# Side-chain replacements in a nanobody against an ArsR family regulator

The target, an ArsR family transcriptional regulator from Chryseolinea: MNFENLITNDRRRKIFDAVMSQPGPFTIKQILSSAPDEGFNYYMVRELLQALTYRGFLTEESIRTNKAKGGRPTTLYILSKASR

The starting nanobody: QVQLAESGGGLVQPGGSLRLSCSASGGSGPILVMGWYRQAPGKQRELVASILIIGPENTNYADSVKGRFTISRDNVEKRVYLEMNNLKPEDTAVYYCNAFDFFSEYWGQGTQVTVSS

Computed backbone of the complex, before any changes:
């Protein structure tokens, strides 16, 4: 069995757990900071958050912190309350 | 690679019920999320219901099916179900099982649901 594949599966679970434990709105950077020693990368977190958003488990809010031309909005993610 | 197999579609009268089942097999890692999508002729595929597979159970539904449809999981058998009650003609579509494992999205072949008098 490829040892790299086992580590990758563990990383996916750890990213998921970090997201699901967020007490409020969060950014990709905050998820990366919450488990720095596990080798999370920006791409893995973004793909997870996009997949969860598309399926209704997260919502996104774009926030502009600066009105300067060319400024990029910051995306906040918020865990959706489970609906029946 | 994950393979998904759906069953339970068919023809039913308005107000009737159907239960769709999807089994997952294969793959080398955990499935994170599964769900059901549907596509009616001439329309885009739309999310119907989704359920987290890993961790505590958590579900989401399209507004059009809330209170009528229930998604559930059996993690031991690697199955998800969609119980569809009080079916309406506008629920007529091909229903697709879907899974996401962080690397790829997987789709079943689809099962036809037809709600007609």
């Amino acid at each position: 069995m490829n040892f790299e594949n086992l580590i990758t599966n563990d990383r996916r679970r750890k990213i998921f757990d970090a997201v699901m434990s967020q007490p409020g709105p969060f950014t990709i950077k905050q998820i990366l900071s919450s488990a720095p020693d596990e080798g999370f990368n920006y791409y893995m977190v973004r793909e997870l958050l996009q997949a969860l958003t598309y399926r209704g488990f997260l919502t996104e809010e774009s926030i502009r912190t600066n009105k300067a031309k060319g400024g990029r909005p910051t995306t906040l993610y918020i865990l959706s309350k489970a609906s029946r | 690679q994950v393979q998904l197999a759906e069953s339970g579609g068919g023809l039913v009268q308005p107000g009737g019920s159907l239960r769709l089942s999807c089994s997952a097999s294969g793959g080398s890692g955990p499935i994170l999320v599964m769900g059901w999508y549907r596509q009616a002729p001439g329309k885009q595929r739309e999310l119907v219901a989704s359920i987290l597979i890993i961790g505590p159970e958590n579900t989401n539904y399209a507004d059009s099916v809330k209170g009528r449809f229930t998604i559930s999981r059996d993690n031991v058998e690697k199955r998800v179900y969609l119980e569809m009650n009080n079916l309406k003609p506008e629920d007529t579509a091909v229903y697709y099982c879907n899974a996401f494992d962080f690397f790829s999205e997987y789709w079943g072949q689809g099962t036809q649901v037809t709600v007609s008098s």

The site is largely helical. Target Ile15, Phe16, Met20, Leu48 and Phe57 offer nonpolar surface, while target Arg12 and Arg55 offer positive charge and long side chains to pack against. Numbering is sequential along each chain, not by an antibody scheme. All structures and binding outcomes here are computed, not measured.

## Phe102Arg, Phe103Trp and Glu105Ala

How would these CDR3 replacements change engagement with the target? They weaken predicted engagement.

Binder Phe102 lies against target Arg12, Ile15, Met44 and Leu48, Phe103 meets target Thr8 and Arg12, and Glu105 forms a salt bridge with target Arg55. The variant has no reliable pose, though adding charge to a nonpolar patch and removing the bridge could both hurt.

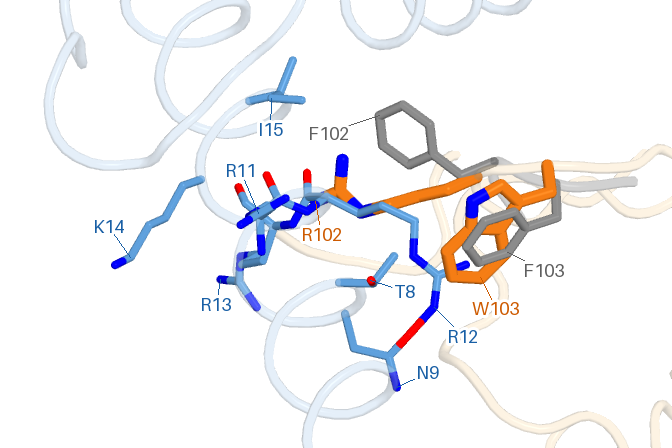
Phe102Arg and Phe103Trp overlaid near target Arg12 and Ile15, with old side chains gray, new ones orange and target residues blue. Throughout, dashed lines are the polar contacts of just the one model drawn; the text goes by what most predictions agree on, which may be fewer bonds.

## Leu52Asp, Asp101Glu and Phe102Leu

Does this variant weaken or strengthen association? It is predicted to weaken it.

Binder Leu52 covers target Phe16, Met20 and Phe57, an unlikely home for a carboxylate. Binder Asp101 hydrogen-bonds to target Arg12 through backbone, and leucine removes the neighboring ring. The new pose is uncertain, and no single cause is isolated.

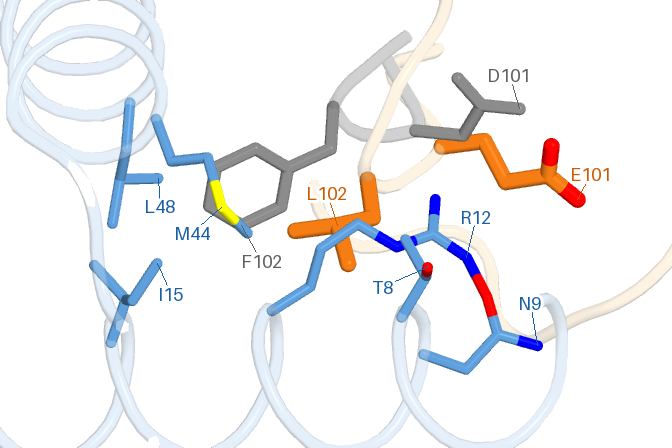
Phe102Leu and Asp101Glu overlaid near target Arg12 and Leu48.

## Ile54Thr

Is binding tighter, looser or the same with Ile54Thr? Looser, by prediction.

Ile54 in CDR2 rests on target Arg13 and Phe16. The variant cannot be placed confidently, but smaller, more polar threonine probably suits that aromatic surface less well.

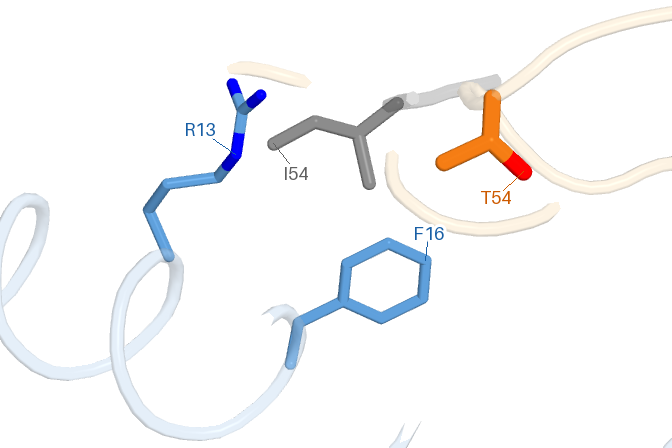
Ile54Thr overlaid near target Arg13 and Phe16.

## Asn58Arg and Phe103Trp

What would this pair do to engagement? It strengthens modelled engagement, and both replacements are carried forward.

In CDR2, Arg58 keeps asparagine's contact with target Phe57 and also reaches Met20. In CDR3, Trp103 stays on target Arg12 and trades Thr8 for Met44. The pose shifts, bringing binder Ala24 and Ile31 onto target Phe3. Greater reach may help, but neither replacement earns the credit alone.

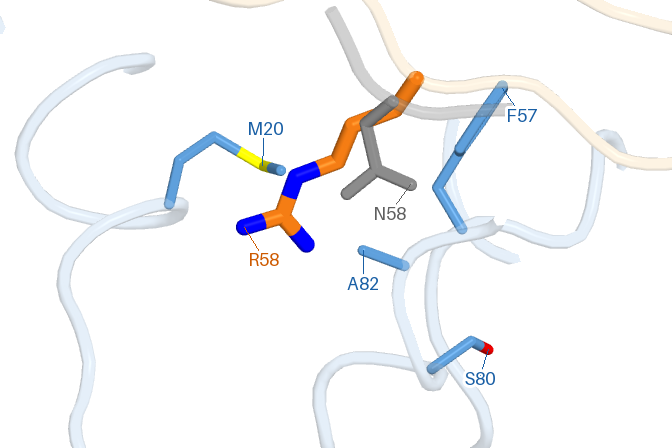
Asn58Arg near target Met20, Phe57 and Ser80.

## Phe102Asp

Does Phe102Asp weaken or strengthen association? It greatly weakens predicted association relative to the best design so far.

The binder's ring sits among target Arg12, Ile15, Phe40, Met44 and Leu48. Aspartate yields no dependable pose, suggesting that attraction to the arginine cannot substitute for nonpolar packing.

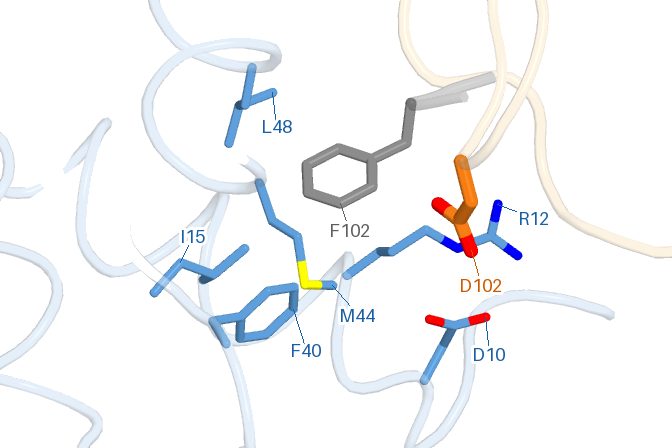
Phe102Asp overlaid near target Arg12, Ile15 and Phe40.

## Leu52Ile

What is the verdict on Leu52Ile: tighter, looser or the same? Computed binding is about the same, so leucine stays.

Both isomers cover target Phe16, Met20 and Phe57, and this CDR2 position seems to accept either branching pattern. Elsewhere, binder Leu32 gains target Phe16 while some contacts near the target's N-terminus disappear.

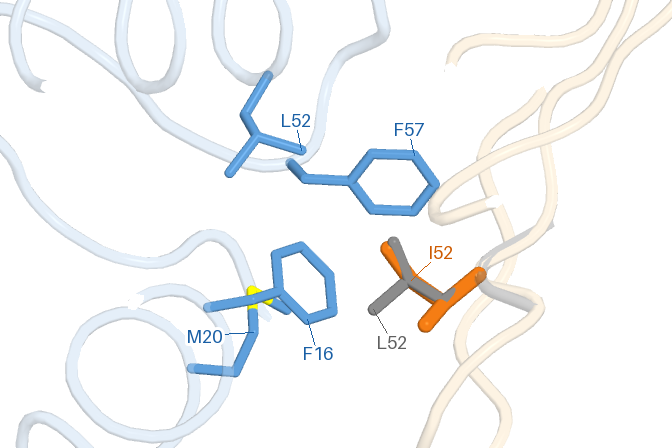
Leu52Ile near target Phe16, Met20 and Phe57.

## Glu105Asp

How would Glu105Asp change engagement? It strengthens predicted engagement and joins the best design so far.

Either acid forms a salt bridge from CDR3 to target Arg55. The shorter one may hold it with less flexibility, but the contacts do not explain the gain.

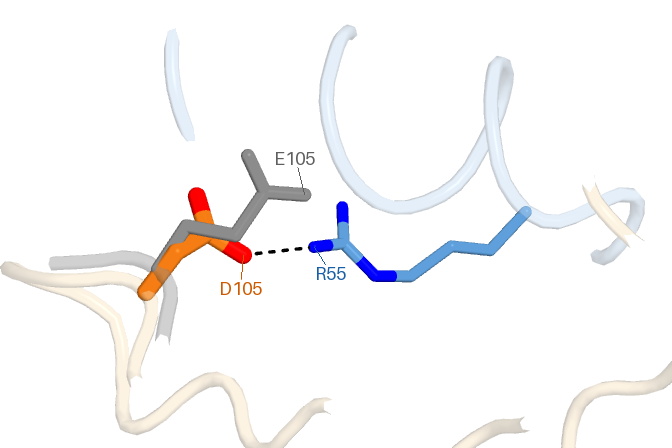
Glu105Asp beside target Arg55.

## Gly29Ala, Ile54Val and Phe102Leu

Do these replacements weaken or strengthen association? They weaken it in the model.

Binder position 29 remains peripheral, and Val54 keeps target Phe16 while adding Arg13. Binder Leu102 gains target Phe16 but gives up Ile15, Phe40 and Met44, and binder Asn98 loses its hydrogen bond to target Arg55. Poorer filling of the pocket is one plausible cause.

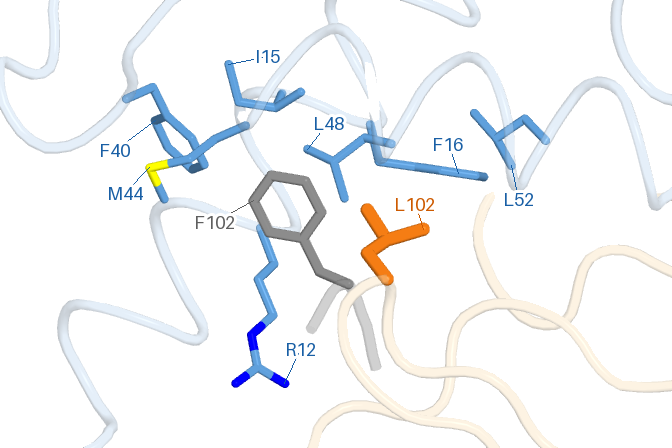
Phe102Leu near target Ile15, Phe16 and Leu48.

## Ser50Ile and Phe102Arg

Tighter, looser or the same with this pair? Predicted binding is far looser.

Ser50 in CDR2 touches target Phe57 and hydrogen-bonds to the backbone of target Arg55. Isoleucine lacks the hydroxyl, and arginine brings charge to the pocket around binder position 102. Either could explain why no convincing pose emerges.

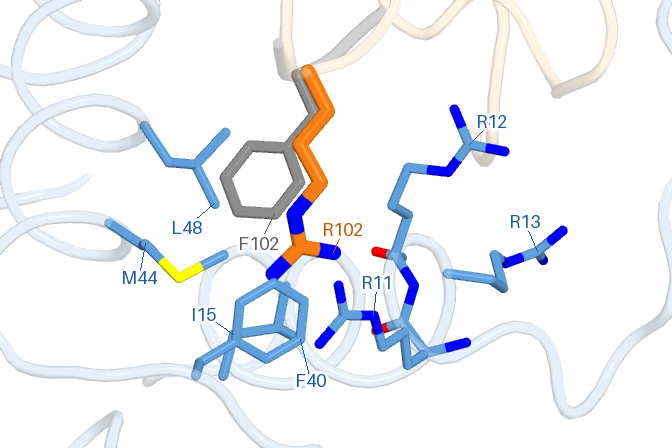
Phe102Arg overlaid near target Arg12, Phe40 and Leu48.

## Gly29Val and Pro30Thr

How would these CDR1 replacements affect engagement? They weaken computed engagement.

Binder Pro30 rests against target Asp10 and Arg12, whereas Thr30 only grazes target Asn9 and Arg12. Binder position 29 makes little contact either way. Lost packing or an altered loop shape may be responsible.

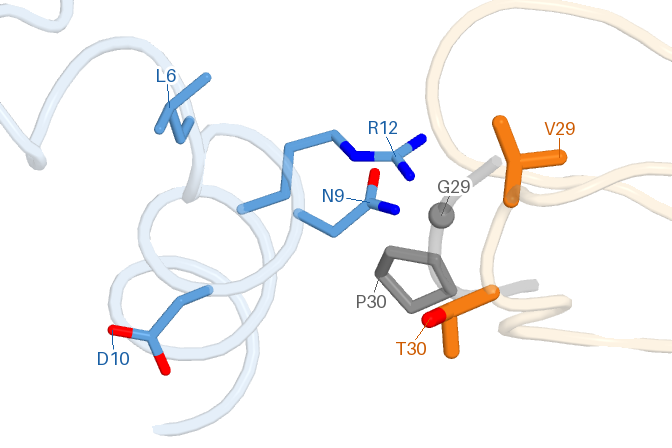
Pro30Thr and Gly29Val near target Asn9, Asp10 and Arg12.

## Ser50Asn, Asn98Leu and Phe102Pro

Does this trio weaken or strengthen association? It is expected to weaken it sharply.

Binder Ser50 and Asn98 both hydrogen-bond to target Arg55. The variant changes both side chains and swaps the pocket-filling ring for proline, which may distort CDR3. Its own contacts are uncertain.

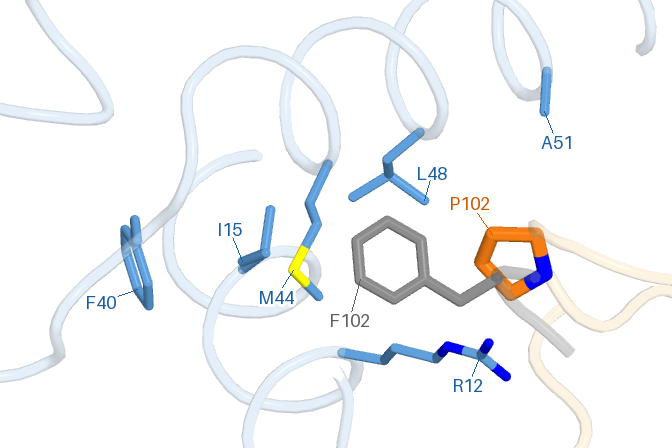
Phe102Pro near target Ile15, Phe40 and Leu48.

## Leu32Met, Ile54Leu and Asp105Ser

Is binding tighter, looser or the same here? Much looser, as modelled.

Binder Leu32 only brushes target Leu48, Ile54 meets target Phe16, and Asp105 pairs with target Arg55. Serine cannot keep that salt bridge, a likely cost, although the combined changes and unreliable pose leave the cause open.

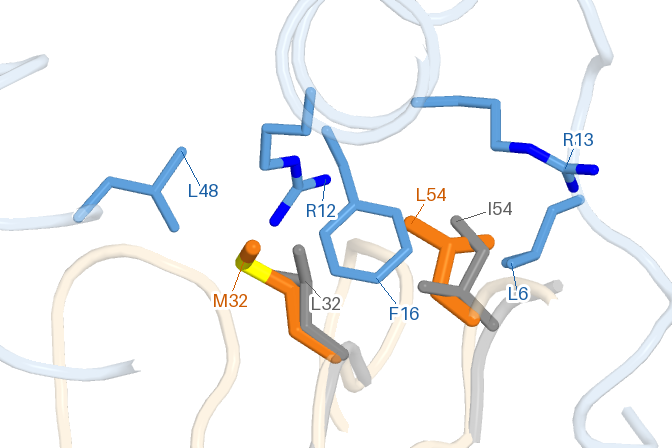
Ile54Leu and Leu32Met overlaid near target Phe16 and Leu48.

## Gly29Ser, Gly55Arg and Phe100Tyr

How would this set change engagement? It greatly weakens predicted engagement.

Both binder glycines make only glancing contact, while Phe100 lies on target Ala51 and Arg55. No trustworthy pose results. The new arginine might repel target Arg13, or the tyrosine hydroxyl might fit poorly.

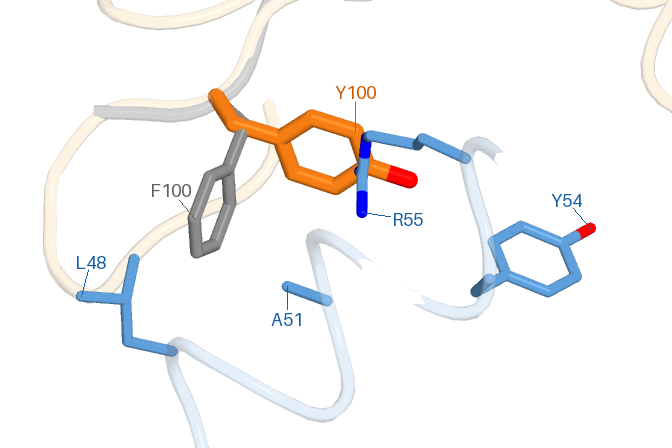
Phe100Tyr overlaid near target Ala51 and Arg55.

## Ile53Asn and Ile54Asn

Do these CDR2 replacements weaken or strengthen association? They weaken computed association severely.

Binder Ile53 and Ile54 lean on target Phe3 and Phe16, respectively. The variant's placement is unresolved, but polar amides are probably poor partners for those rings, echoing the threonine round.

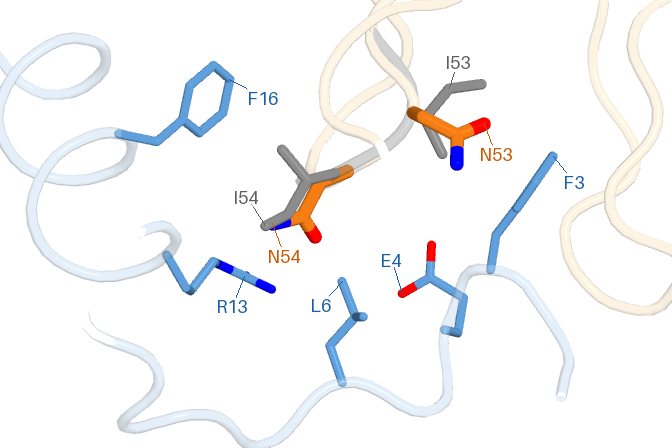
Ile53Asn and Ile54Asn overlaid near target Phe3 and Phe16.

## Ile54Val and Phe102Gly

What is the verdict on this pair: tighter, looser or the same? Predicted binding is looser.

Binder Val54 again meets target Arg13 and Phe16, but Gly102 scarcely reaches target Arg12 and Leu48. Binder Phe100 picks up target Leu48, while Arg58 loses target Met20. The vacated pocket probably contributes.

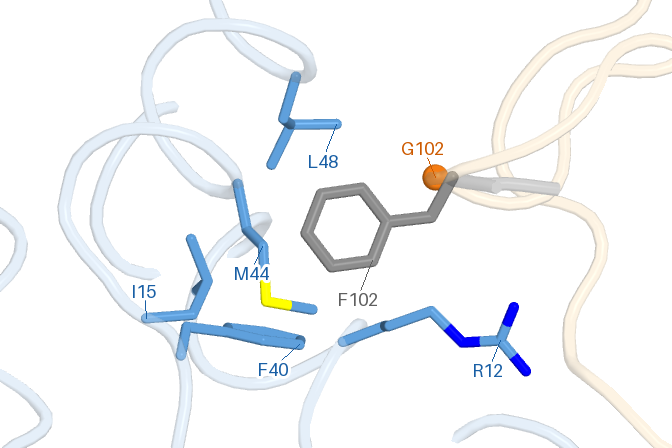
Phe102Gly near target Arg12, Phe40 and Leu48.

## Leu32Phe, Leu52Ile and Phe100Trp

How would these replacements alter engagement? They strengthen modelled engagement, and all three are kept.

In CDR1, Phe32 lies against target Arg12, Arg13 and Phe16, where leucine only skimmed Leu48. Binder Trp100 adds target Leu48 to Ala51 and Arg55, and Ile52 keeps leucine's partners. The larger rings may together outweigh the loss of binder Asn98's hydrogen bond and Pro30's contact with target Arg12, though neither is tested alone.

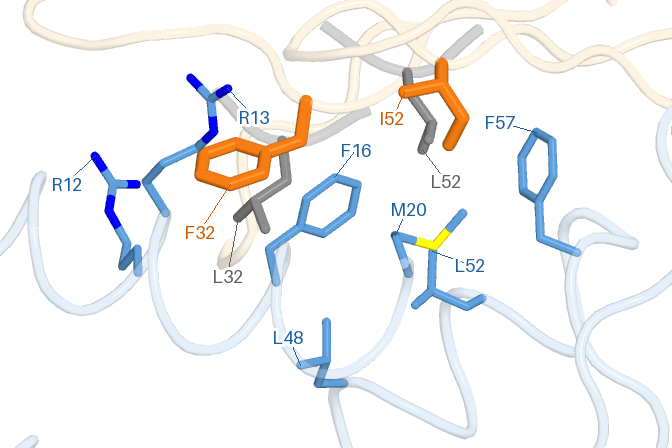
Leu52Ile and Leu32Phe near target Arg13, Phe16 and Phe57.

## Phe32Tyr and Phe102Asp

Does this variant weaken or strengthen association? It is predicted to weaken it greatly.

Binder Tyr32 keeps target Arg13 and Phe16 but loses Arg12, which Asp102 merely grazes after leaving the pocket. Hydrogen bonds from binder Asn60 and Asp101 also disappear. The earlier round with Phe102Asp alone makes it the likelier cause.

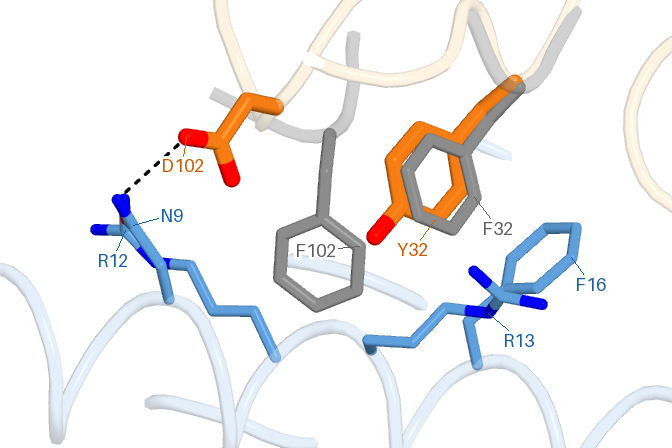
Phe102Asp and Phe32Tyr near target Arg12 and Phe16, with the old binder overlaid on the new pose.

## What this target wants from a binder

The best design overall carries Leu32Phe, Leu52Ile, Asn58Arg, Phe100Trp, Phe103Trp and Glu105Asp. Its predicted binding is far better than the starting nanobody's, with moderate confidence in the interface.

Its sequence: QVQLAESGGGLVQPGGSLRLSCSASGGSGPIFVMGWYRQAPGKQRELVASIIIIGPERTNYADSVKGRFTISRDNVEKRVYLEMNNLKPEDTAVYYCNAWDFWSDYWGQGTQVTVSS

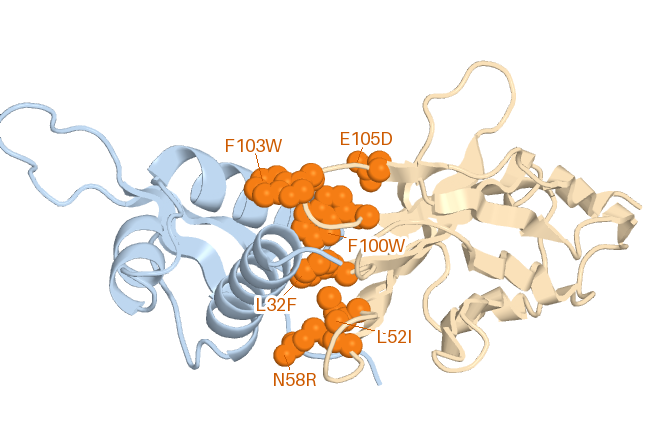
The final complex, with the target pale blue, the binder pale orange and replaced side chains as orange spheres.

The predictions favor phenylalanine at binder position 102, against target Arg12, Ile15, Phe40 and Leu48, since every variant replacing it fares worse. Around it they favor binder Phe32, Trp100 and Trp103, each supported only in combination. In CDR2, they favor leucine or isoleucine at 52 and isoleucine at 54 over target Phe16, with binder Arg58 reaching target Met20, Phe57 and the backbone of Ser80.

At target Arg55, the favored design places binder Asp105 against the charge, with binder Ser50 and Asn60 hydrogen-bonding to the backbone. The predictions argue against charged or smaller residues at binder position 102 and polar replacements on the nonpolar face of CDR2. Less directly, they also argue against removing the acid at 105.